Researcher: This site on the ribonuclease VapC mixes greasy helix side chains, a proline-bearing loop and acidic groups. How can a nanobody cover such a surface without stranding polar atoms?

Target sequence: MIALVDTGFLYALFDASDMHHKDAVEALQTPGLEPLLPDTVIVELAYLLQARLGHAQMRAYLKDLLTDLVLVSLNPEDLPRINTLLAEYADANLDFVDASIVAMAERLHVRHILTIDRRDFLLIRPKHIQYFTILP

Starting nanobody: QVQLVESGGGLVQAGGSLRLSCVVSGSTLSSNVAGWYRQAPGKQRELVAAINGEGEIEYVDSVKGRFTISKDNAKKTVYLQMNSLKPEDTADYFCNLRDLPGGIRNVWGQGTQVTVSS

In silico complex, binder last:
């Protein structure tokens, strides 16, 4: 079971005081789960980790993250699709990182998203499937 | 320090059986996700089977009905019983532990080779 992770999920996993920390840890206990890390998520996560937990903690968590997760990269061919998604979901204020996750999921044929905020992905109707499966 | 040591690989004829073992030191199986992955030459590593702390199990479709994952928490050992082996099962087999009390950390063994001759 391959899944793309979003920023909120990873932040909740790393910050033990986050109200969704236990849910994030439990989701990772799913047997056969293979989380993929979008490179666009790294930028947003690094900002949040530094802002909330400090530079030293940011460096420590990014080192573990980049060692332990399979990275997937944004391709130039994703950008037209991202632009379409941002326009289509403008009223929902879909952000660039979430749009990039949708575009990557379509290109890679991924059905699962690891997120603590189900609302962002339940509204989206991707091209490759009827709807995403959300974890937790 | 968490370490994984695989054993039980070898050469076997098609239709034969092998049992892989993975001994875990420096951690436990009761709260972690353990699994077997395989990598054929020139291919990406793929999941074969996984078992979590509560005993929930997942298999890749190509091994369902032929392979069985199990564990012994007291011996800190994860097993893969491989029956009805096929030449396409030929690969390096790796034990994996997702060490959840320490975060998202993945620990890998060194691997054990399984070769299935036709």
């Amino acid at each position: 079971m391959i899944a793309l992770v979003d920023t909120g999920f990873l932040y909740a996993l790393f910050d033990a005081s986050d109200m969704h920390h236990k849910d994030a840890v439990e989701a990772l206990q799913t047997p056969g789960l293979e989380p993929l890390l979008p490179d666009t998520v790294i930028v947003e996560l690094a900002y949040l980790l530094q802002a909330r937990l400090g530079h030293a903690q940011m460096r420590a968590y990014l080192k573990d993250l980049l060692t332990d997760l399979v990275l997937v990269s944004l391709n130039p061919e994703d950008l037209p699709r991202i632009n379409t998604l941002l326009a289509e979901y403008a009223d929902a204020n879909l952000d660039f990182v979430d749009a990039s996750i949708v575009a990557m999921a379509e290109r890679l044929h991924v059905r699962h998203i690891l997120t603590i905020d189900r609302r962002d992905f339940l509204l989206i109707r991707p091209k490759h499937i009827q709807y995403f499966t959300i974890l937790p | 320090q968490v370490q994984l040591v695989e054993s039980g690989g070898g050469l076997v004829q098609a239709g034969g059986s092998l049992r892989l073992s993975c001994v875990v030191s420096g951690s436990t199986l009761s709260s972690n996700v353990a699994g077997w992955y395989r990598q054929a030459p020139g291919k990406q590593r793929e999941l074969v089977a996984a078992i979590n702390g509560e005993g929930e199990i997942e298999y890749v479709d190509s091994v369902k009905g032929r392979f069985t994952i199990s564990k012994d928490n007291a011996k800190k050992t994860v097993y893969l019983q491989m029956n009805s082996l096929k030449p396409e099962d030929t690969a390096d087999y790796f034990c994996n532990l997702r060490d959840l009390p320490g975060g998202i950390r993945n620990v890998w063994g060194q691997g054990t080779q399984v070769t299935v001759s036709s």

Modeller: Every structure here, and every verdict on binding, is computed rather than measured. Numbering is sequential along each chain, with no antibody scheme. Mutations are always in the nanobody, and each design is compared with its parent, the best so far.

Researcher: What about tyrosine in place of Glu58, which rests on the target's Pro31 from CDR2?

Modeller: It is predicted to be damaging, so the parent stays. No reliable pose emerges to explain why.

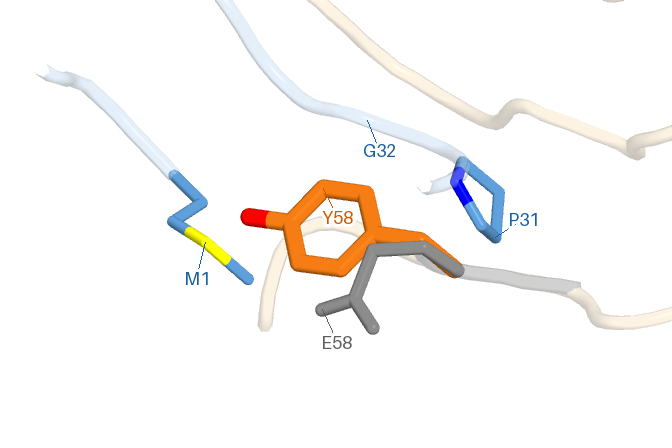
Tyrosine in place of Glu58, laid onto the parent's pose near target Pro31 and Gly32, with the old side chain gray, the new orange and the target blue. Each close-up shows one of several predicted models, with close polar atoms joined by dashes; the text follows the consensus of the predictions, so the two can differ.

Researcher: And isoleucine in place of Asp99, a CDR3 residue with no steady target contact?

Modeller: This design is more likely to bind, by the model, and becomes the parent. Ile99 makes no steady contact either, so any effect may be indirect, perhaps through loop shape.

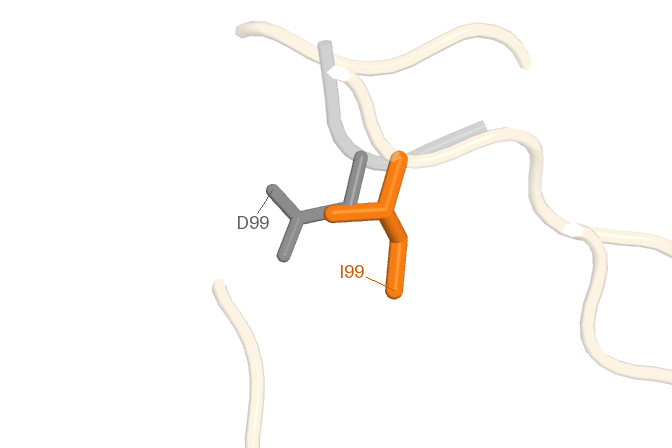
Isoleucine in place of Asp99, with no target residue close enough to draw.

Researcher: On this parent, what of tyrosine in place of Glu58, still lying against target Pro31?

Modeller: Now it is predicted to be advantageous, and is kept. Tyr58 covers target Pro31 and Gly32, while framework Leu47 gains target Glu34. Aromatic rings suit proline, but here the benefit apparently depends on Ile99.

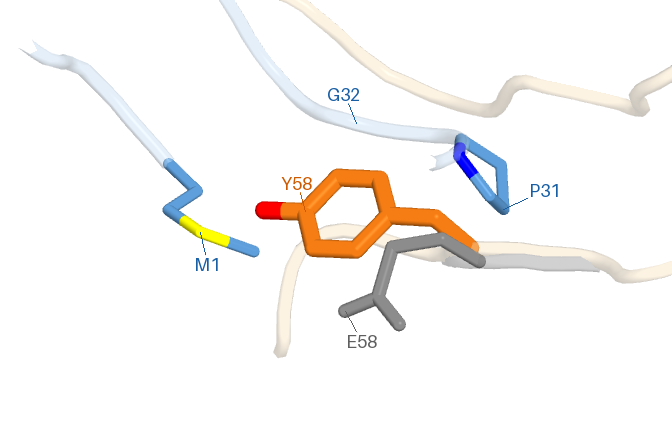
Tyrosine in place of Glu58, near target Pro31 and Gly32.

Researcher: Take glutamate in place of Tyr58, on that same target loop, with leucine in place of Ile104, which touches target Leu13, Leu28 and Leu69.

Modeller: The pair is predicted to be severely damaging, leaving no trustworthy pose. Losing the ring probably costs something, and reshaping residue 104 may add to it.

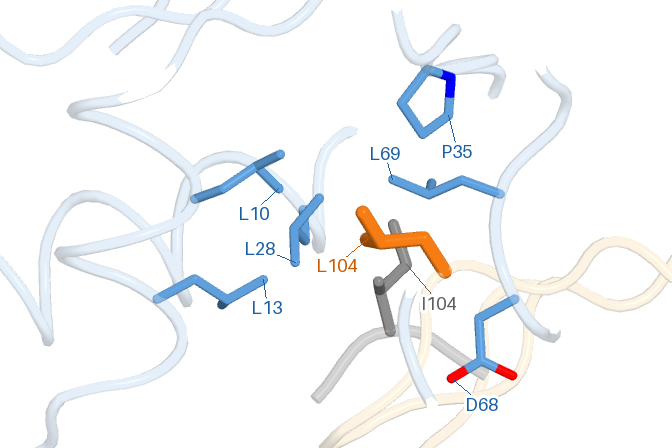
Leucine in place of Ile104, near target Leu13, Leu28 and Leu69.

Researcher: What about aspartate in place of both Pro101 and Gly102 in CDR3? The proline grazes target Val25, and the glycine has no steady partner.

Modeller: The model makes this design more likely to bind, and both mutations carry forward. Asp102 lies against target Tyr61, while Asp101 has no lasting contact. Either the added contact or an altered loop could be responsible.

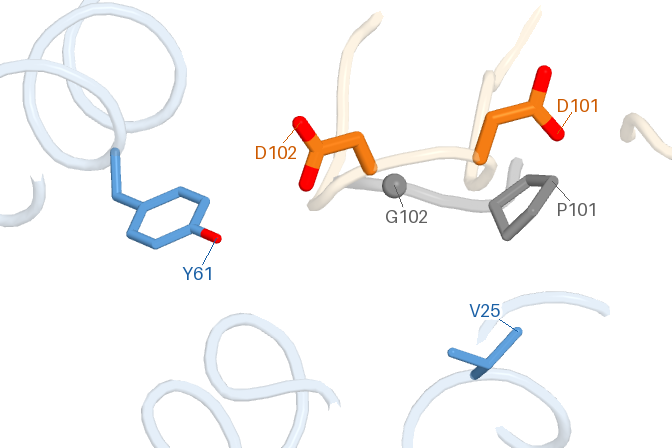
Aspartate in place of Pro101 and Gly102, with target Val25 and Tyr61.

Researcher: Consider glycine in place of Asp102, which touches target Tyr61, and arginine in place of Gly103, which brushes target Leu13 and Phe14.

Modeller: Together they are predicted to be damaging. Arg103 reaches Tyr61 and forms a salt bridge with target Asp64, but Gly102 makes only glancing contacts, and the nanobody's Arg98 stops packing against target Leu28. The ion pair apparently cannot compensate.

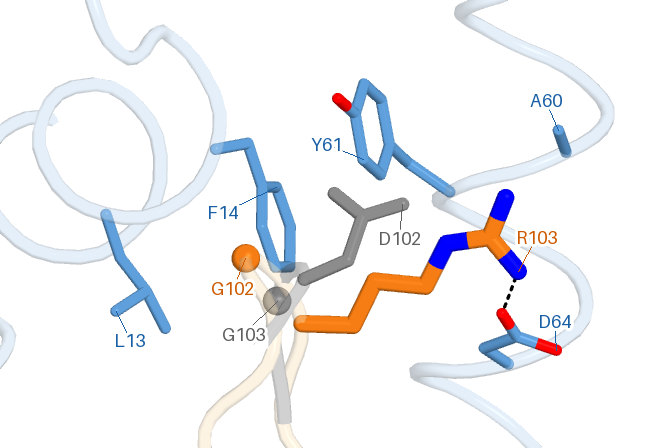
Glycine in place of Asp102 and arginine in place of Gly103, near target Tyr61 and Asp64.

Researcher: And leucine in place of Arg98? The arginine lies against target Leu28 and hydrogen-bonds to the backbone of Leu28 and Leu33.

Modeller: That design is less likely to bind, by the model. Leu98 hardly reaches Leu28, and the nanobody's Ile104 loses it too. Leucine's side chain cannot donate hydrogen bonds, which probably explains the loss.

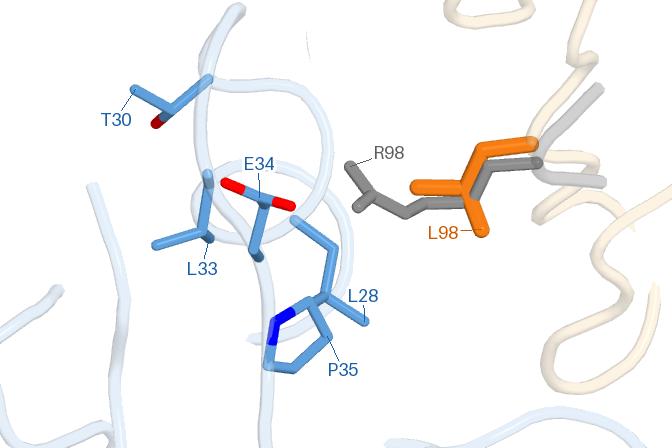
Leucine in place of Arg98, near target Leu28 and Leu33.

Researcher: How about proline in place of Val33, which meets target Gln29 from CDR1, plus phenylalanine in place of Asp102, beside target Tyr61?

Modeller: The prediction is that they are damaging. Pro33 keeps its contact and the nanobody's Gly53 gains a backbone hydrogen bond to Gln29, but Phe102 only skims Tyr61. Arg98 again loses its packing on target Leu28, which may matter.

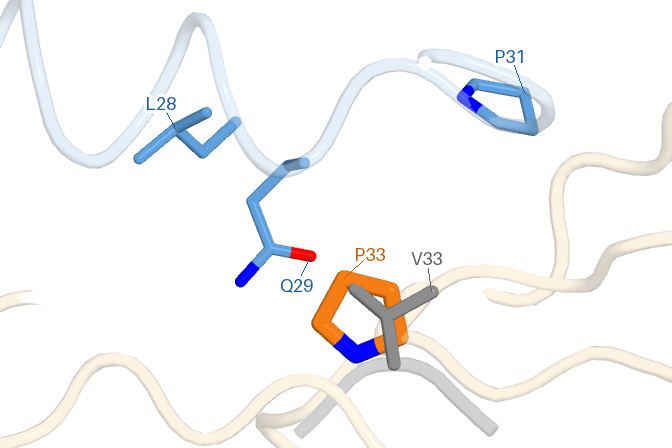
Proline in place of Val33, near target Leu28, Gln29 and Pro31.

Researcher: What about tyrosine in place of Asn52 and leucine in place of Ile57? In CDR2, the asparagine hydrogen-bonds to target Gln29's backbone, and the isoleucine grazes target Pro31.

Modeller: This design is far less likely to bind, by the model, and has no dependable pose. A bulky ring may not fit where the small amide bonded, though the two mutations cannot be separated.

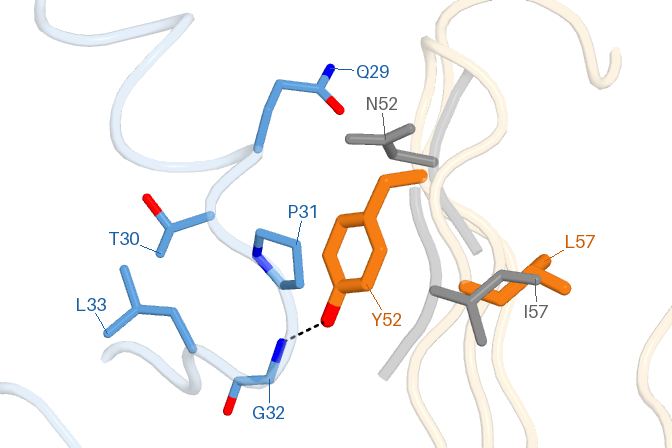
Tyrosine in place of Asn52 and leucine in place of Ile57, near target Gln29 and Pro31.

Researcher: Take methionine in place of Gly103, just touching target Leu13 and Phe14, and tyrosine in place of Arg105, which rests on target Asp64.

Modeller: They are predicted to be strongly damaging. Met103 contacts Phe14 and Asp64, Tyr105 scarcely reaches target Asp68, and the nanobody's Arg98 no longer packs against target Leu28. Removing a positive charge near two aspartates could hurt, as could crowding the loop.

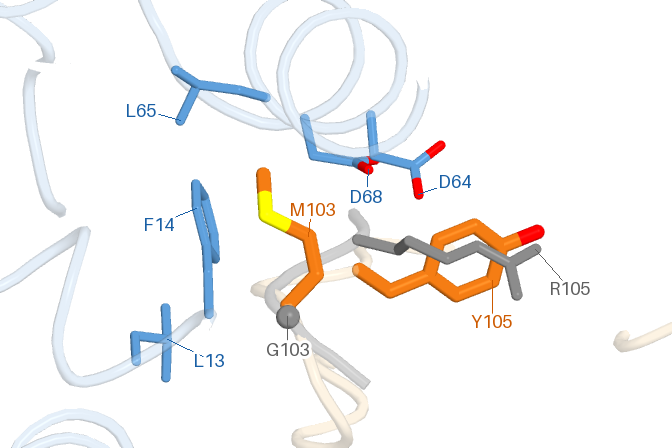
Methionine in place of Gly103 and tyrosine in place of Arg105, near target Phe14, Asp64 and Asp68.

Researcher: And leucine in place of Glu56, on target Pro31, with phenylalanine in place of Ile104, among target Leu13, Leu28 and Leu69?

Modeller: This combination is predicted to be advantageous and becomes the parent. Leu56 stays on Pro31, now joined by the nanobody's Val33. Phe104 keeps all three leucines and adds target Phe14 and Asp68. Asp68 also gains a salt bridge from the nanobody's Arg105 and a backbone hydrogen bond from its Asn106. The ring plausibly fills the hydrophobic patch better, though leucine may share the credit.

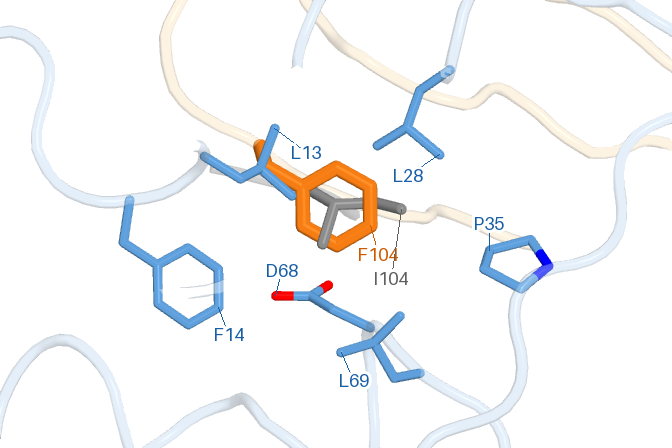
Phenylalanine in place of Ile104, with target Leu13, Phe14, Leu28, Asp68 and Leu69.

Researcher: What of aspartate in place of Gly53, which brushes target Gln29, and valine in place of Leu56, against target Pro31?

Modeller: By the model, the design is less likely to bind. Both positions keep their contacts, but the nanobody's Ser31 loses a backbone hydrogen bond to Gln29, and Phe104 loses target Phe14. That suggests a shift across the interface.

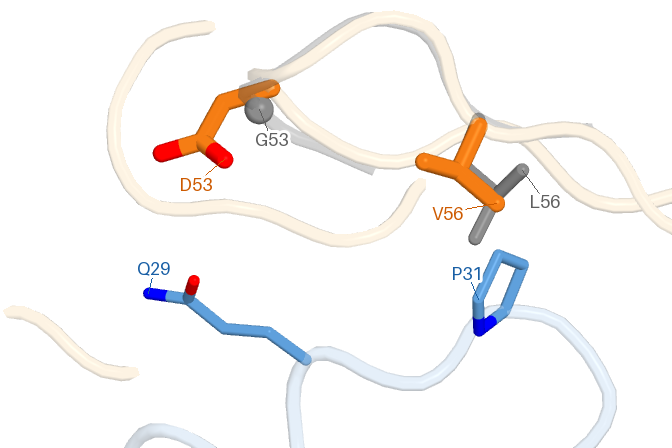
Aspartate in place of Gly53 and valine in place of Leu56, near target Gln29 and Pro31.

Researcher: How does this parent take leucine in place of Arg98, still bonded to the backbone of target Leu28 and Leu33?

Modeller: Here it is predicted to be severely damaging, with no credible pose. Losses in two parents suggest that those hydrogen bonds anchor the interface.

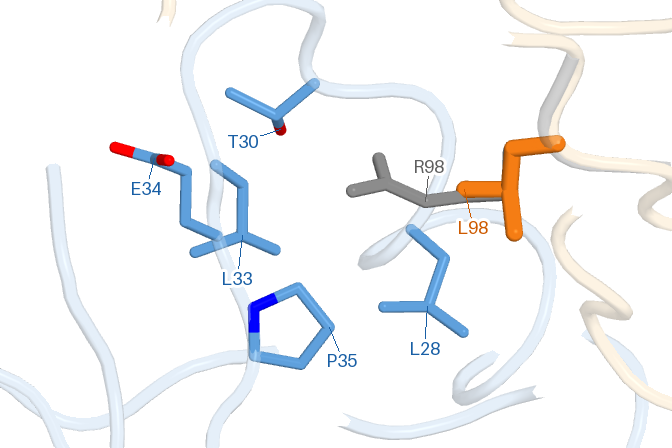
Leucine in place of Arg98, laid onto the parent's pose near target Leu28 and Leu33.

Researcher: And aspartate in place of Asn52, which bonds to target Gln29's backbone and touches Pro31?

Modeller: Binding becomes far less likely in the model, and no convincing pose remains. Aspartate matches asparagine's size but lacks its hydrogen-bond donor, so it may leave a negative charge facing a backbone carbonyl.

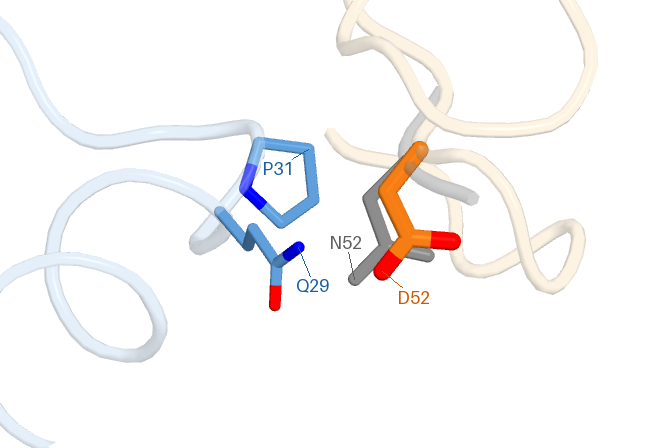
Aspartate in place of Asn52, near target Gln29 and Pro31.

Researcher: Consider serine in place of Tyr58, covering target Pro31 and Gly32, and leucine in place of Phe104, spanning the hydrophobic patch and target Asp68.

Modeller: The pair is predicted to be damaging. Ser58 retains only Pro31, and Leu104 only target Leu28 and Leu69. Smaller side chains cover less surface, a likely cause, though neither mutation is isolated.

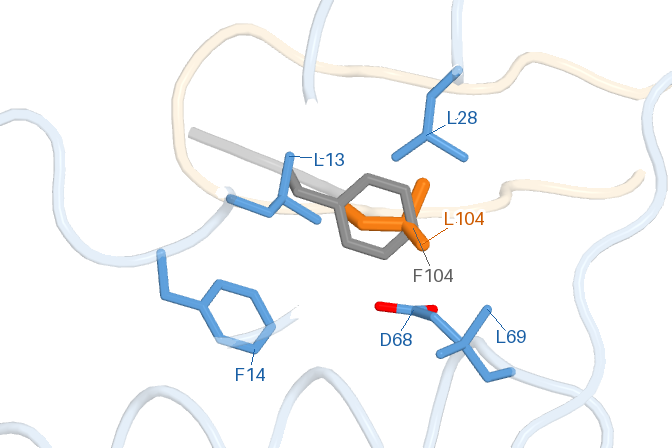
Leucine in place of Phe104, with target Leu13, Phe14, Leu28, Asp68 and Leu69.

Researcher: What about histidine in place of Asn106, which lies against target Asp68 and hydrogen-bonds to it through both backbone and side chain?

Modeller: This design is much less likely to bind, by the model. His106 keeps the packing and backbone bond but loses the side-chain bond. The nanobody's Phe104 and Arg105 also lose their contacts with Asp68, so the larger ring probably disrupts a shared network.

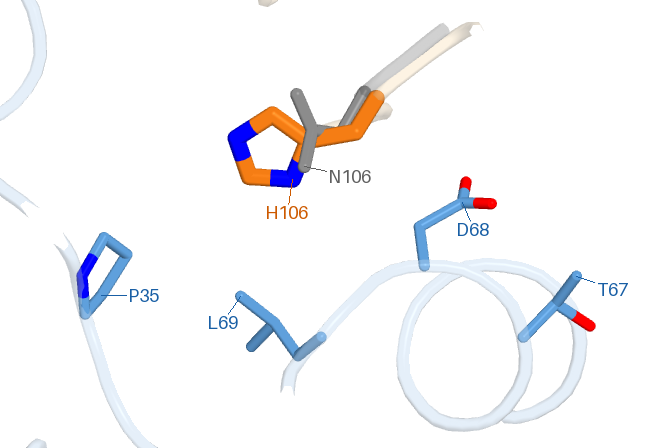
Histidine in place of Asn106, near target Thr67, Asp68 and Leu69.

Researcher: Which design comes out best?

Modeller: The one carrying Leu56, Tyr58, Ile99, Asp101, Asp102 and Phe104. It is far more likely to bind than the start, by the model, and its interface is predicted with confidence.

Final nanobody: QVQLVESGGGLVQAGGSLRLSCVVSGSTLSSNVAGWYRQAPGKQRELVAAINGEGLIYYVDSVKGRFTISKDNAKKTVYLQMNSLKPEDTADYFCNLRILDDGFRNVWGQGTQVTVSS

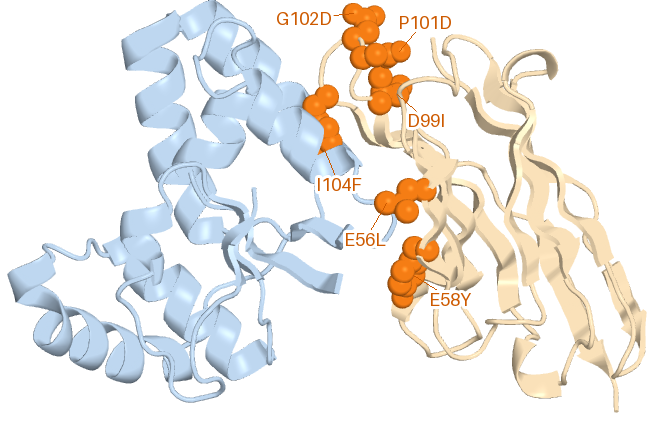
The final complex, with the target pale blue, the nanobody pale orange and side chains that differ from the start as orange spheres.

Researcher: So what does this target want?

Modeller: The predictions favor broad nonpolar cover held by precise hydrogen bonds. The nanobody's Phe104 spans the target's leucines and Phe14, while Leu56 and Tyr58 cover target Pro31, with tyrosine helping only once Ile99 is present. Side-chain donors at Asn52, Arg98 and Asn106 meet the target's backbone, and Arg105 pairs with target Asp68. The predictions argue against replacing those donors and, less certainly because the mutations came in pairs, against shrinking the aromatic residues or enlarging Gly103.